Substitutions in an antibody Fv against Hahella UPF0235 protein HCH_06357

This site on the Hahella UPF0235 protein HCH_06357 poses a mixed chemical problem. Leucines and isoleucines lie among acidic residues, arginines and accessible backbone groups, so a binder has to cover nonpolar surface without leaving polar atoms buried and unpaired. All structures and outcomes here are computed, with predictions rather than experiments deciding each comparison.

Target sequence: MSDPAASRCVSLQDEQTLILQCHLQPGAKKDEIVGTHGDALKIKISAPPIDGRANQQLVRFLAKLCRVKQQDVQILAGESSRQKRIRVQNLTDIPKLLKPYI

Starting Fv: VH: EVQLVQSGAEVKKPGASVKVSCKASGYDATRLLLHWVRQAPGQGLEWIGGIGAKFDLTFYRRKFQGRVTMTADTSTSTVYMELSSLRSEDTAVYYCARLYSTTKGLDYWGQGTLVTVSS VL: DVQVTQSPSSLSASVGDRVTITCRSSESLLFSDGDNYLSWYLHKPGKAPQLLIYEVSKLESGVPDRFSGSGSGTDFTLTISSLQPEDFATYYCQQNYNNVSTFGQGTKVEIK

The predicted pose of the binder on its target:
């Protein structure tokens, strides 16, 4: 049972907005959240890191997980890096899979 | 306009608990994201924690973990902060404040509630 | 835990003086998206704290333009260009990273 402060790779920017600090693992067999490393949420993505494909798939994955539009998912930092800071807006609920990391 | 009105002053003995209320008005009750900050005599501002009522999410400063509980009643637009196992160093003015967003910080503040812990 | 430290702890000044207060964080508050999670507050005896500046340099509504903020990363500054009688107060910087916040210890600005 981890210290909540030590595991905060997902934070609440406002009542309807999450910020995710992520470490992306592209080229996986499926999209999934696979745990943490330090302050980052490890996310496997089933797309290669070519021509922005991994980023596009990450946006799709998070939009589906959070039940928001893809335009509500923005990569704020790390566009060309595996370390990414992501904003998800207009939430109506917190995804079960993300709650442990808040 | 946005207003945060807190409950009145309290005098407590060591070992007791105190529950301070903060009633919000003038904005959407579903956006009840409130933080608690205190100031002990002769000391600076100290962040205690916060609550996002919409999704029932709480965030506590590590030193208060286990002694503080924040709850919300969205039907009355009221947030509560309960601090248990009181000690004399908990004597302070306790403020609630609205967090509009983490980038903007605490834009509206309650009037403060003096809690005095003495034997 | 990100800590913020203010300097000086107190200062004495006269009306009309230029006042500078610094705030230093233990970790960079700058992300590659350009955000810095740093705010400044004013606190007068008997009153609730008042937000002055957010995102390092943005003035809150109703705050006079004699207040300005600057800095990036770990080093931040609040400047009052011409101190007024109503500006005698204690000033705090605050970081708000990952829903865990800390305030600086405060800088008391007193009349000389």
């Amino acid at each position: 049972m981890s210290d909540p402060a030590a595991s905060r790779c997902v934070s609440l920017q406002d009542e309807q907005t999450l910020i995710l600090q992520c470490h992306l693992q592209p080229g996986a067999k499926k999209d999934e959240i696979v745990g943490t490393h330090g302050d980052a949420l490890k996310i496997k993505i089933s797309a290669p890191p070519i021509d922005g494909r991994a980023n596009q798939q990450l946006v799709r994955f998070l939009a589906k997980l959070c039940r928001v539009k893809q335009q509500d998912v923005q990569i704020l930092a790390g566009e060309s890096s595996r370390q990414k800071r992501i904003r998800v807006q207009n939430l109506t609920d917190i995804p079960k899979l993300l709650k442990p990391y808040i | 306009e946005v207003q945060l009105v807190q409950s009145g002053a309290e005098v407590k003995k060591p070992g007791a608990s105190v529950k301070v209320s903060c009633k919000a008005s003038g904005y959407d009750a579903t956006r009840l994201l409130l933080h608690w900050v205190r100031q002990a005599p002769g000391q600076g501002l100290e962040w205690i924690g916060g609550i996002g009522a919409k999704f029932d999410l709480t965030f506590y400063r590590r030193k208060f973990q286990g002694r503080v509980t924040m709850t919300a009643d969205t039907s009355t637009s009221t947030v509560y902060m309960e601090l248990s196992s009181l000690r004399s160093e908990d004597t302070a003015v306790y403020y609630c404040a609205r967090l509009y967003s983490t980038t903007k910080g605490l834009d509206y503040w309650g009037q403060g509630t003096l809690v005095t812990v003495s034997s | 835990d990100v800590q913020v430290t203010q300097s000086p702890s107190s200062l004495s000044a006269s009306v009309g003086d230029r006042v500078t207060i610094t705030c230093r964080s233990s970790e960079s508050l700058l992300f590659s998206d350009g955000d810095n999670y740093l705010s400044w507050y004013l606190h007068k005896p008997g009153k609730a704290p008042q937000l002055l500046i957010y995102e390092v340099s943005k003035l809150e509504s109703g705050v006079p333009d004699r207040f300005s903020g600057s800095g990036s990363g770990t080093d931040f500054t609040l400047t009052i260009s011409s101190l007024q009688p109503e500006d005698f107060a204690t000033y705090y910087c605050q970081q708000n990273y990952n829903n865990v916040s800390t305030f600086g210890q405060g800088t008391k600005v007193e009349i000389k």

Binder residues carry H: (heavy) or L: (light), numbered sequentially along each chain; target residues have no prefix. Each round modifies the template, the best design so far, and is compared with it.

Round 1. H:Ala53Asn with L:Asn99Tyr is predicted to be strongly deleterious. H:Ala53 has no consistent target contact, whereas L:Asn99 in CDR-L3 rests against Ser11 and hydrogen-bonds to the Leu12 backbone. A bulky tyrosine may be unable to reproduce that bond, but the variant cannot be placed reliably, and neither substitution is isolated.

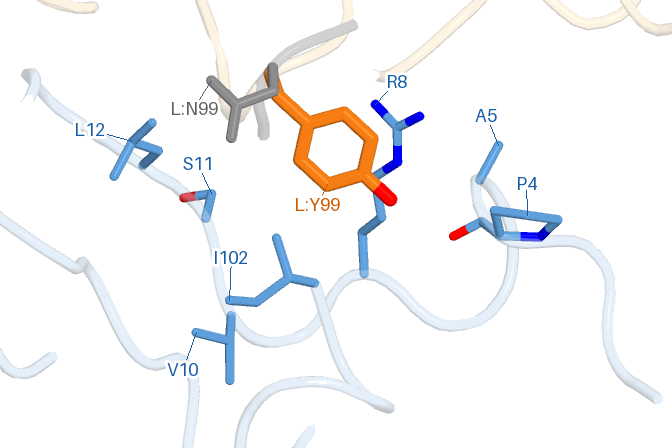
L:Asn99Tyr is overlaid on the template's pose near Val10, Ser11 and Leu12, with the old side chain gray, the new one orange and target residues blue. Only one of the repeated predictions is pictured each time, with dashes for its possible hydrogen bonds; the description keeps to bonds found in a majority of the models.

Round 2. With H:Arg31Lys and H:Lys54Gln, predicted binding is weaker. In the template, H:Arg31 lies against Glu15 and H:Lys54 donates a hydrogen bond to the Leu91 backbone. The variant's contacts are uncertain, though removing a positive charge near an acidic loop is a plausible cost.

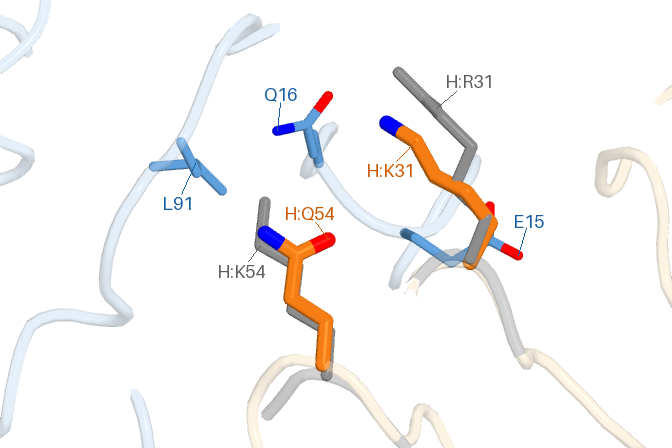
H:Arg31Lys and H:Lys54Gln are shown with Glu15, Gln16 and Leu91.

Round 3. H:Leu57Tyr plus H:Phe59Trp is predicted to weaken binding. Both original CDR-H2 residues touch Leu12, and H:Leu57 also reaches Ile94 and Ile102. Larger, more polar rings may fit this aliphatic patch poorly, although no dependable binding geometry emerges to show it.

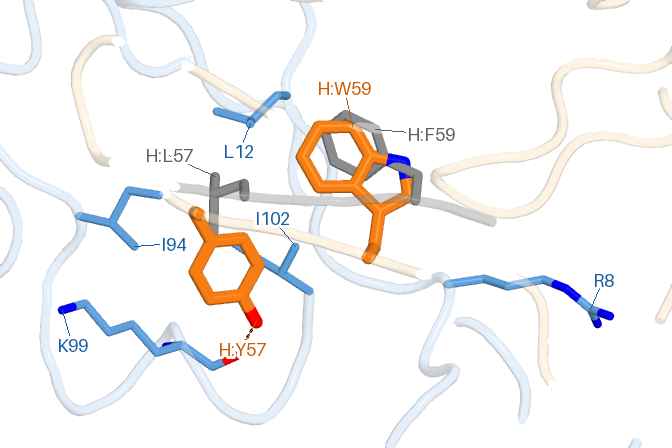
H:Leu57Tyr and H:Phe59Trp appear with Leu12, Ile94 and Ile102.

Round 4. Pairing H:Lys54Gln with H:Thr102Val is predicted to be deleterious. H:Thr102 in CDR-H3 sits against Gln13, and their backbones share a hydrogen bond. The variant, whose placement is unresolved, lacks both the threonine hydroxyl and the lysine amine that bonds to Leu91. Either loss could matter.

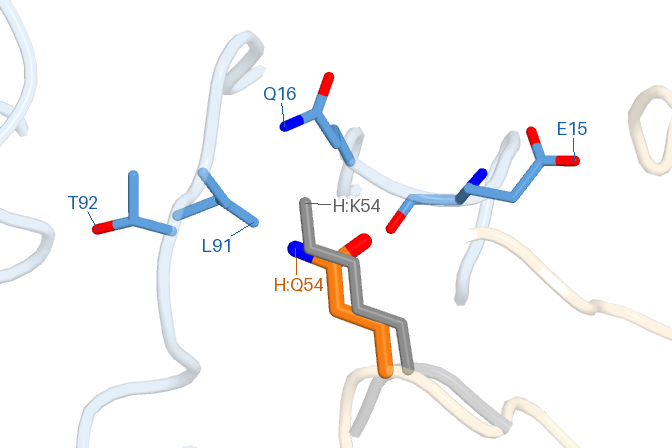
H:Lys54Gln is drawn with Glu15, Leu91 and Thr92.

Round 5. H:Leu57His alone gives weaker predicted binding. The leucine contacts Leu12, Ile94 and Ile102; where the histidine would sit is unclear. A polar imidazole is probably a poorer partner for these hydrocarbon side chains.

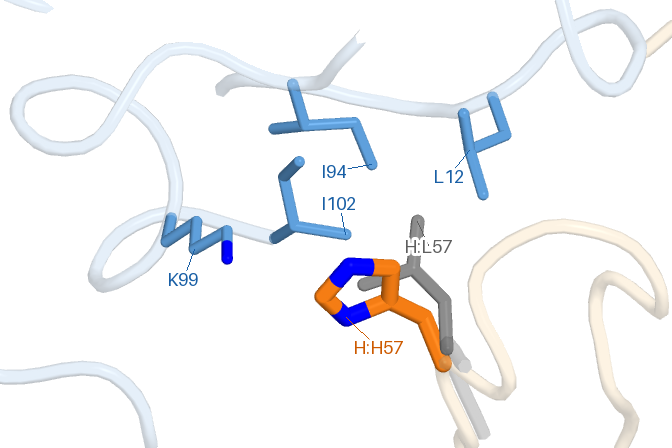
H:Leu57His is shown near Leu12, Ile94 and Ile102.

Round 6. H:Tyr100Asn and H:Thr103Tyr together are predicted to weaken binding. The original residues only graze Asp14 and Gln13, respectively, and the variant has no trustworthy pose. These contacts do not explain the result. The starting design remains the template.

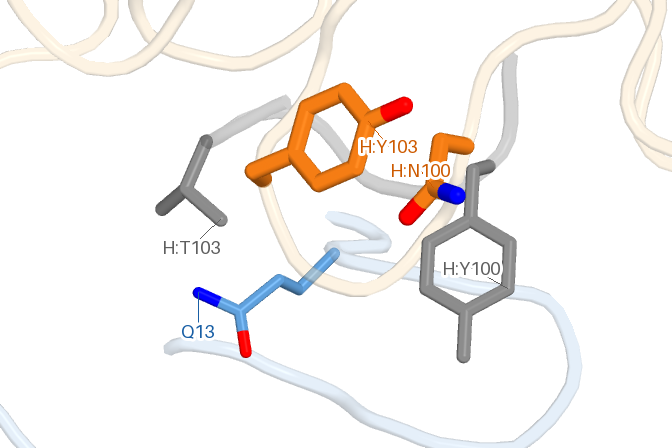
H:Tyr100Asn and H:Thr103Tyr are overlaid on the template's pose beside Gln13.

Round 7. H:Leu33Tyr with L:Asn98Ser is predicted to be beneficial. H:Leu33 in CDR-H1 lies against the acidic Asp14 and Glu15. The tyrosine contacts Leu12 and Glu15 and adds a hydrogen bond to the Leu12 backbone, which a leucine side chain cannot make. Position L:98 stays peripheral, brushing Ser7 and Ser11 instead of Arg8 and Ser11. The new bond may contribute, but the substitutions are not tested separately. Both enter the template.

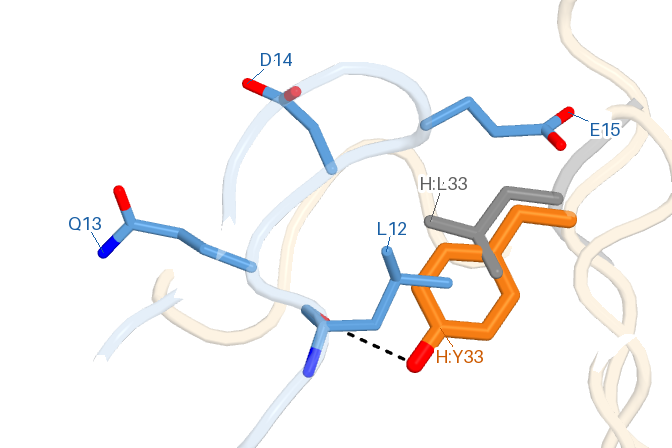
H:Leu33Tyr appears with Leu12, Asp14 and Glu15.

Round 8. Predicted binding is much weaker with H:Phe59Leu. In this template the phenylalanine spans Leu12 and Ile102, while the variant settles into no reliable arrangement. Leucine is also nonpolar, which suggests that the ring's reach or flat shape matters.

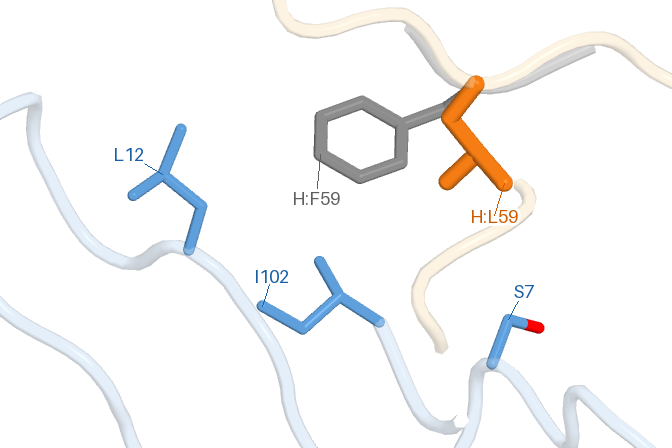
H:Phe59Leu is overlaid on the template's pose near Leu12 and Ile102.

Round 9. H:Arg31Lys plus H:Gly52Ser is predicted to strengthen binding. H:Lys31 rests against Glu15, where the arginine only skims Glu15 and Gln16; H:52 makes marginal contact before and after. Nearby, H:Lys54 gains a hydrogen bond to the Glu15 backbone and contact with Thr92. H:Phe55 exchanges Leu91 and Thr92 for Leu12, which H:Leu57 releases. The benefit may come from this resettling of CDR-H2, though neither substitution can be credited alone. Both are carried forward.

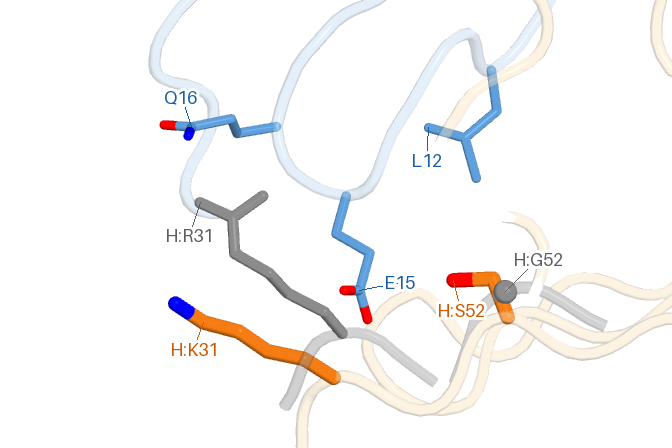
H:Arg31Lys and H:Gly52Ser are drawn with Leu12, Glu15 and Gln16.

Round 10. L:Asn99Gln is predicted to be deleterious. The asparagine now hydrogen-bonds to the backbones of Val10 and Leu12. Glutamine keeps the Ser11 contact but loses those bonds, probably because its extra methylene carries the amide out of position.

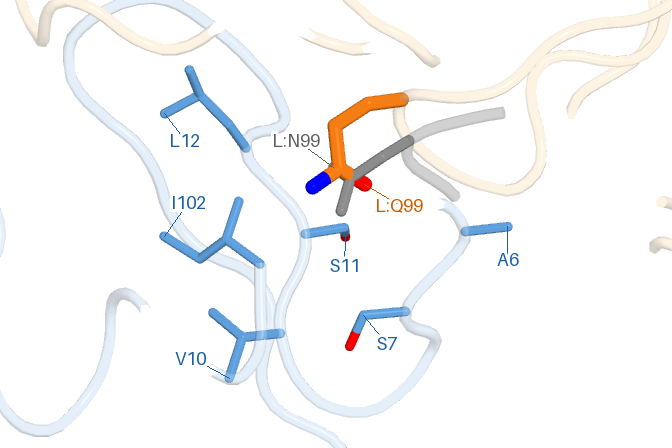
L:Asn99Gln is shown with Val10, Ser11 and Leu12.

Round 11. With L:Asp33Tyr and L:Asn99Ser, predicted binding is weaker. L:Tyr33 contacts Ala77 and Arg85 in place of Leu76, while the short L:Ser99 loses the backbone bonds and merely brushes Ile102. The pose shifts, breaking the H:Lys31 contact with Glu15 and a salt bridge between L:Glu27 and Arg8. Lost polar pairing may explain the result, with either substitution responsible.

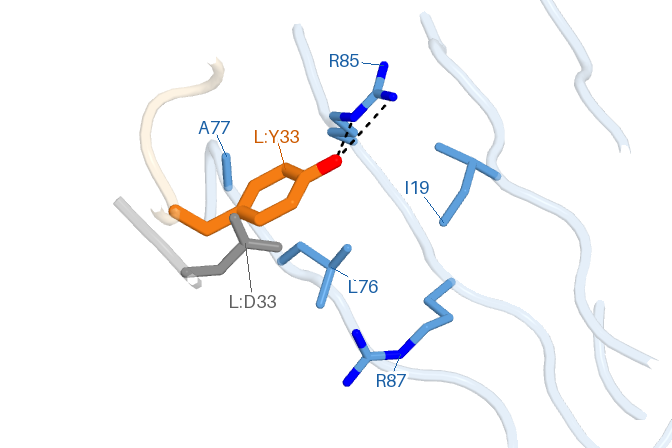
L:Asp33Tyr appears with Leu76, Ala77 and Arg85.

Round 12. H:Thr102Val, now alone, is predicted to weaken binding greatly. Valine preserves both the packing and the backbone hydrogen bond with Gln13, so the contacts do not account for the drop. Since the side chains are similar in shape, the hydroxyl may matter for loop conformation or solvation.

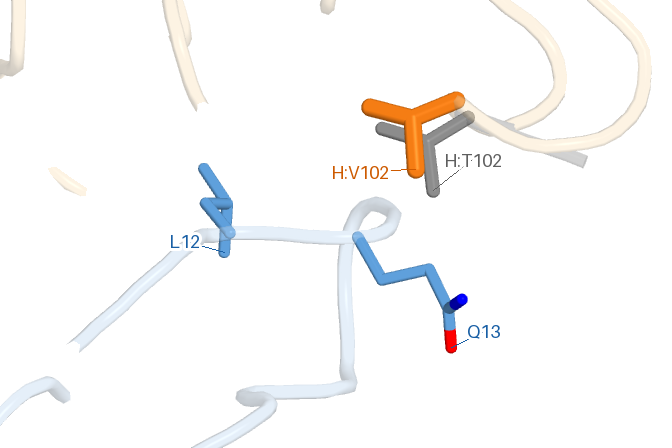
H:Thr102Val is drawn beside Leu12 and Gln13.

Round 13. On its own, H:Lys54Gln is predicted to be strongly deleterious. The lysine bonds to the backbones of Glu15 and Leu91 and lies against Glu15 and Thr92. A shorter, neutral glutamine probably cannot bridge these loops, though the variant's geometry is too uncertain to confirm this.

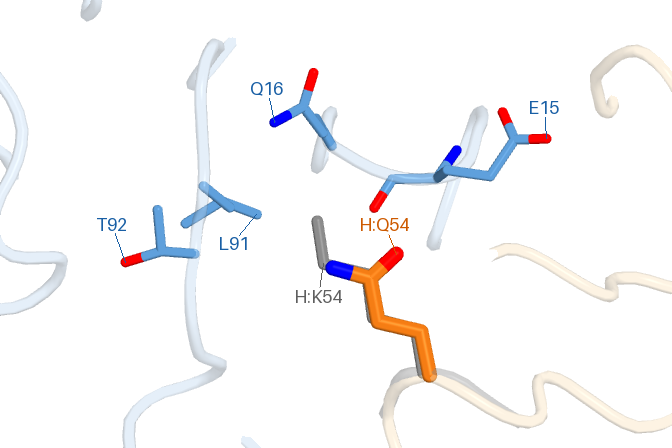
H:Lys54Gln is shown with Glu15, Gln16, Leu91 and Thr92.

Round 14. H:Phe59Val with L:Phe31Met gives much weaker predicted binding. The valine scarcely reaches Ile102, which the phenylalanine contacts, while L:Met31 retains contact with Arg85. L:Val100 gains contact with Arg8, but L:Glu27 loses its salt bridge there and H:Tyr33 parts from Glu15. An undersized residue at H:59 would fit round 8, although the methionine may also contribute.

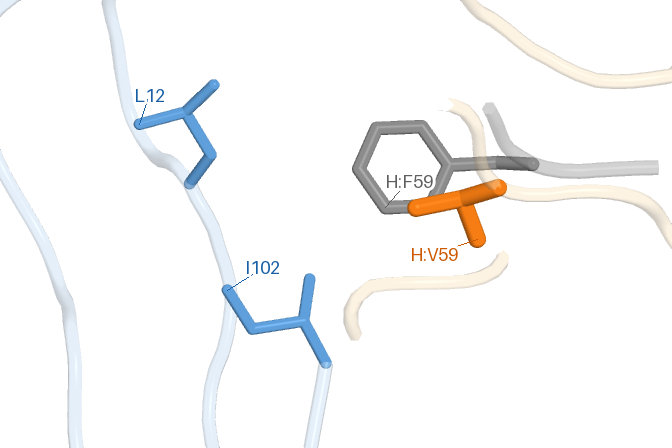
H:Phe59Val appears with Leu12 and Ile102.

Round 15. H:Ser101Tyr is predicted to weaken binding sharply. The serine sits at the fringe of Gln13 and Asp14, and the variant cannot be positioned with confidence. Light contact need not mean spare room: a large ring may crowd the target or distort CDR-H3.

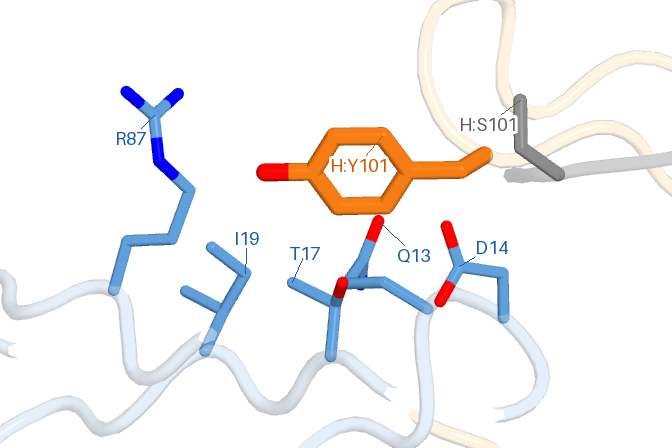
H:Ser101Tyr is drawn with Gln13, Asp14, Ile19 and Arg87.

Round 16. With L:Tyr37Asn, predicted binding is stronger. The tyrosine hydrogen-bonds to Gln13 and Arg85, whereas the asparagine has no persistent target contact. Elsewhere, H:Phe55 regains Leu91 and H:Phe59 regains Leu12. The local contacts do not explain the gain, but the smaller residue may let the heavy chain seat better. The substitution is kept.

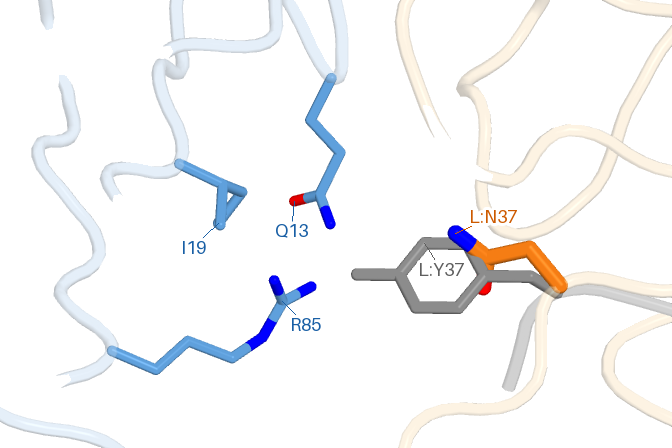
L:Tyr37Asn is shown with Gln13, Ile19 and Arg85.

The round 16 variant ranks best overall, with a confidently modelled interface and much stronger predicted binding than the start. It carries H:Arg31Lys, H:Leu33Tyr, H:Gly52Ser, L:Tyr37Asn and L:Asn98Ser.

Final Fv: VH: EVQLVQSGAEVKKPGASVKVSCKASGYDATKLYLHWVRQAPGQGLEWIGGISAKFDLTFYRRKFQGRVTMTADTSTSTVYMELSSLRSEDTAVYYCARLYSTTKGLDYWGQGTLVTVSS VL: DVQVTQSPSSLSASVGDRVTITCRSSESLLFSDGDNNLSWYLHKPGKAPQLLIYEVSKLESGVPDRFSGSGSGTDFTLTISSLQPEDFATYYCQQNYSNVSTFGQGTKVEIK

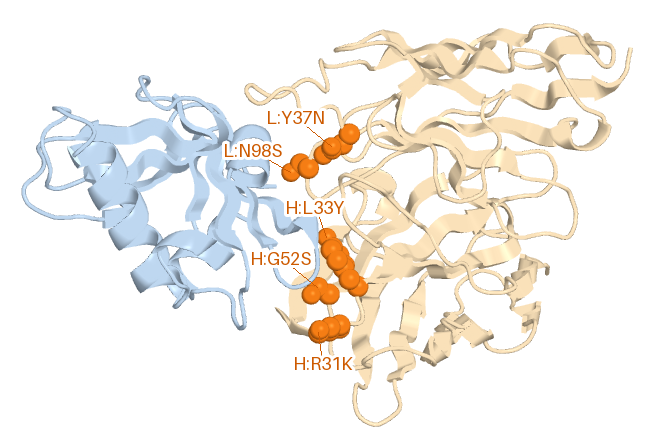
The final complex shows the target in pale blue and the binder in pale orange, with side chains that differ from the start as orange spheres.

Against this target, the predictions favor polar side chains that reach its backbone: lysine at H:54 for Glu15 and Leu91, and asparagine at L:99 for Val10 and Leu12. Tyrosine at H:33, bonding to Leu12, and lysine at H:31, against Glu15, also feature, though each is supported only as part of a pair. Beside Gln13, the preferred residues are a small serine at H:101 and threonine at H:102.

The nonpolar patch around Leu12, Ile94 and Ile102 is covered in the best model by phenylalanine at H:59, leucine at H:57 and the unvaried H:Phe55. Acidic CDR-L1 residues meet the arginines, L:Glu27 pairing with Arg8 and L:Asp33 and L:Asp35 with Arg85, although none is tested alone.

The predictions disfavor shrinking H:59, putting polar rings at H:57, neutralizing H:54, adding bulk at H:101, removing the H:102 hydroxyl and changing the reach of L:99. At L:37 they prefer asparagine to a hydrogen-bonding tyrosine, so an individual bond has to be weighed against the fit of the whole interface.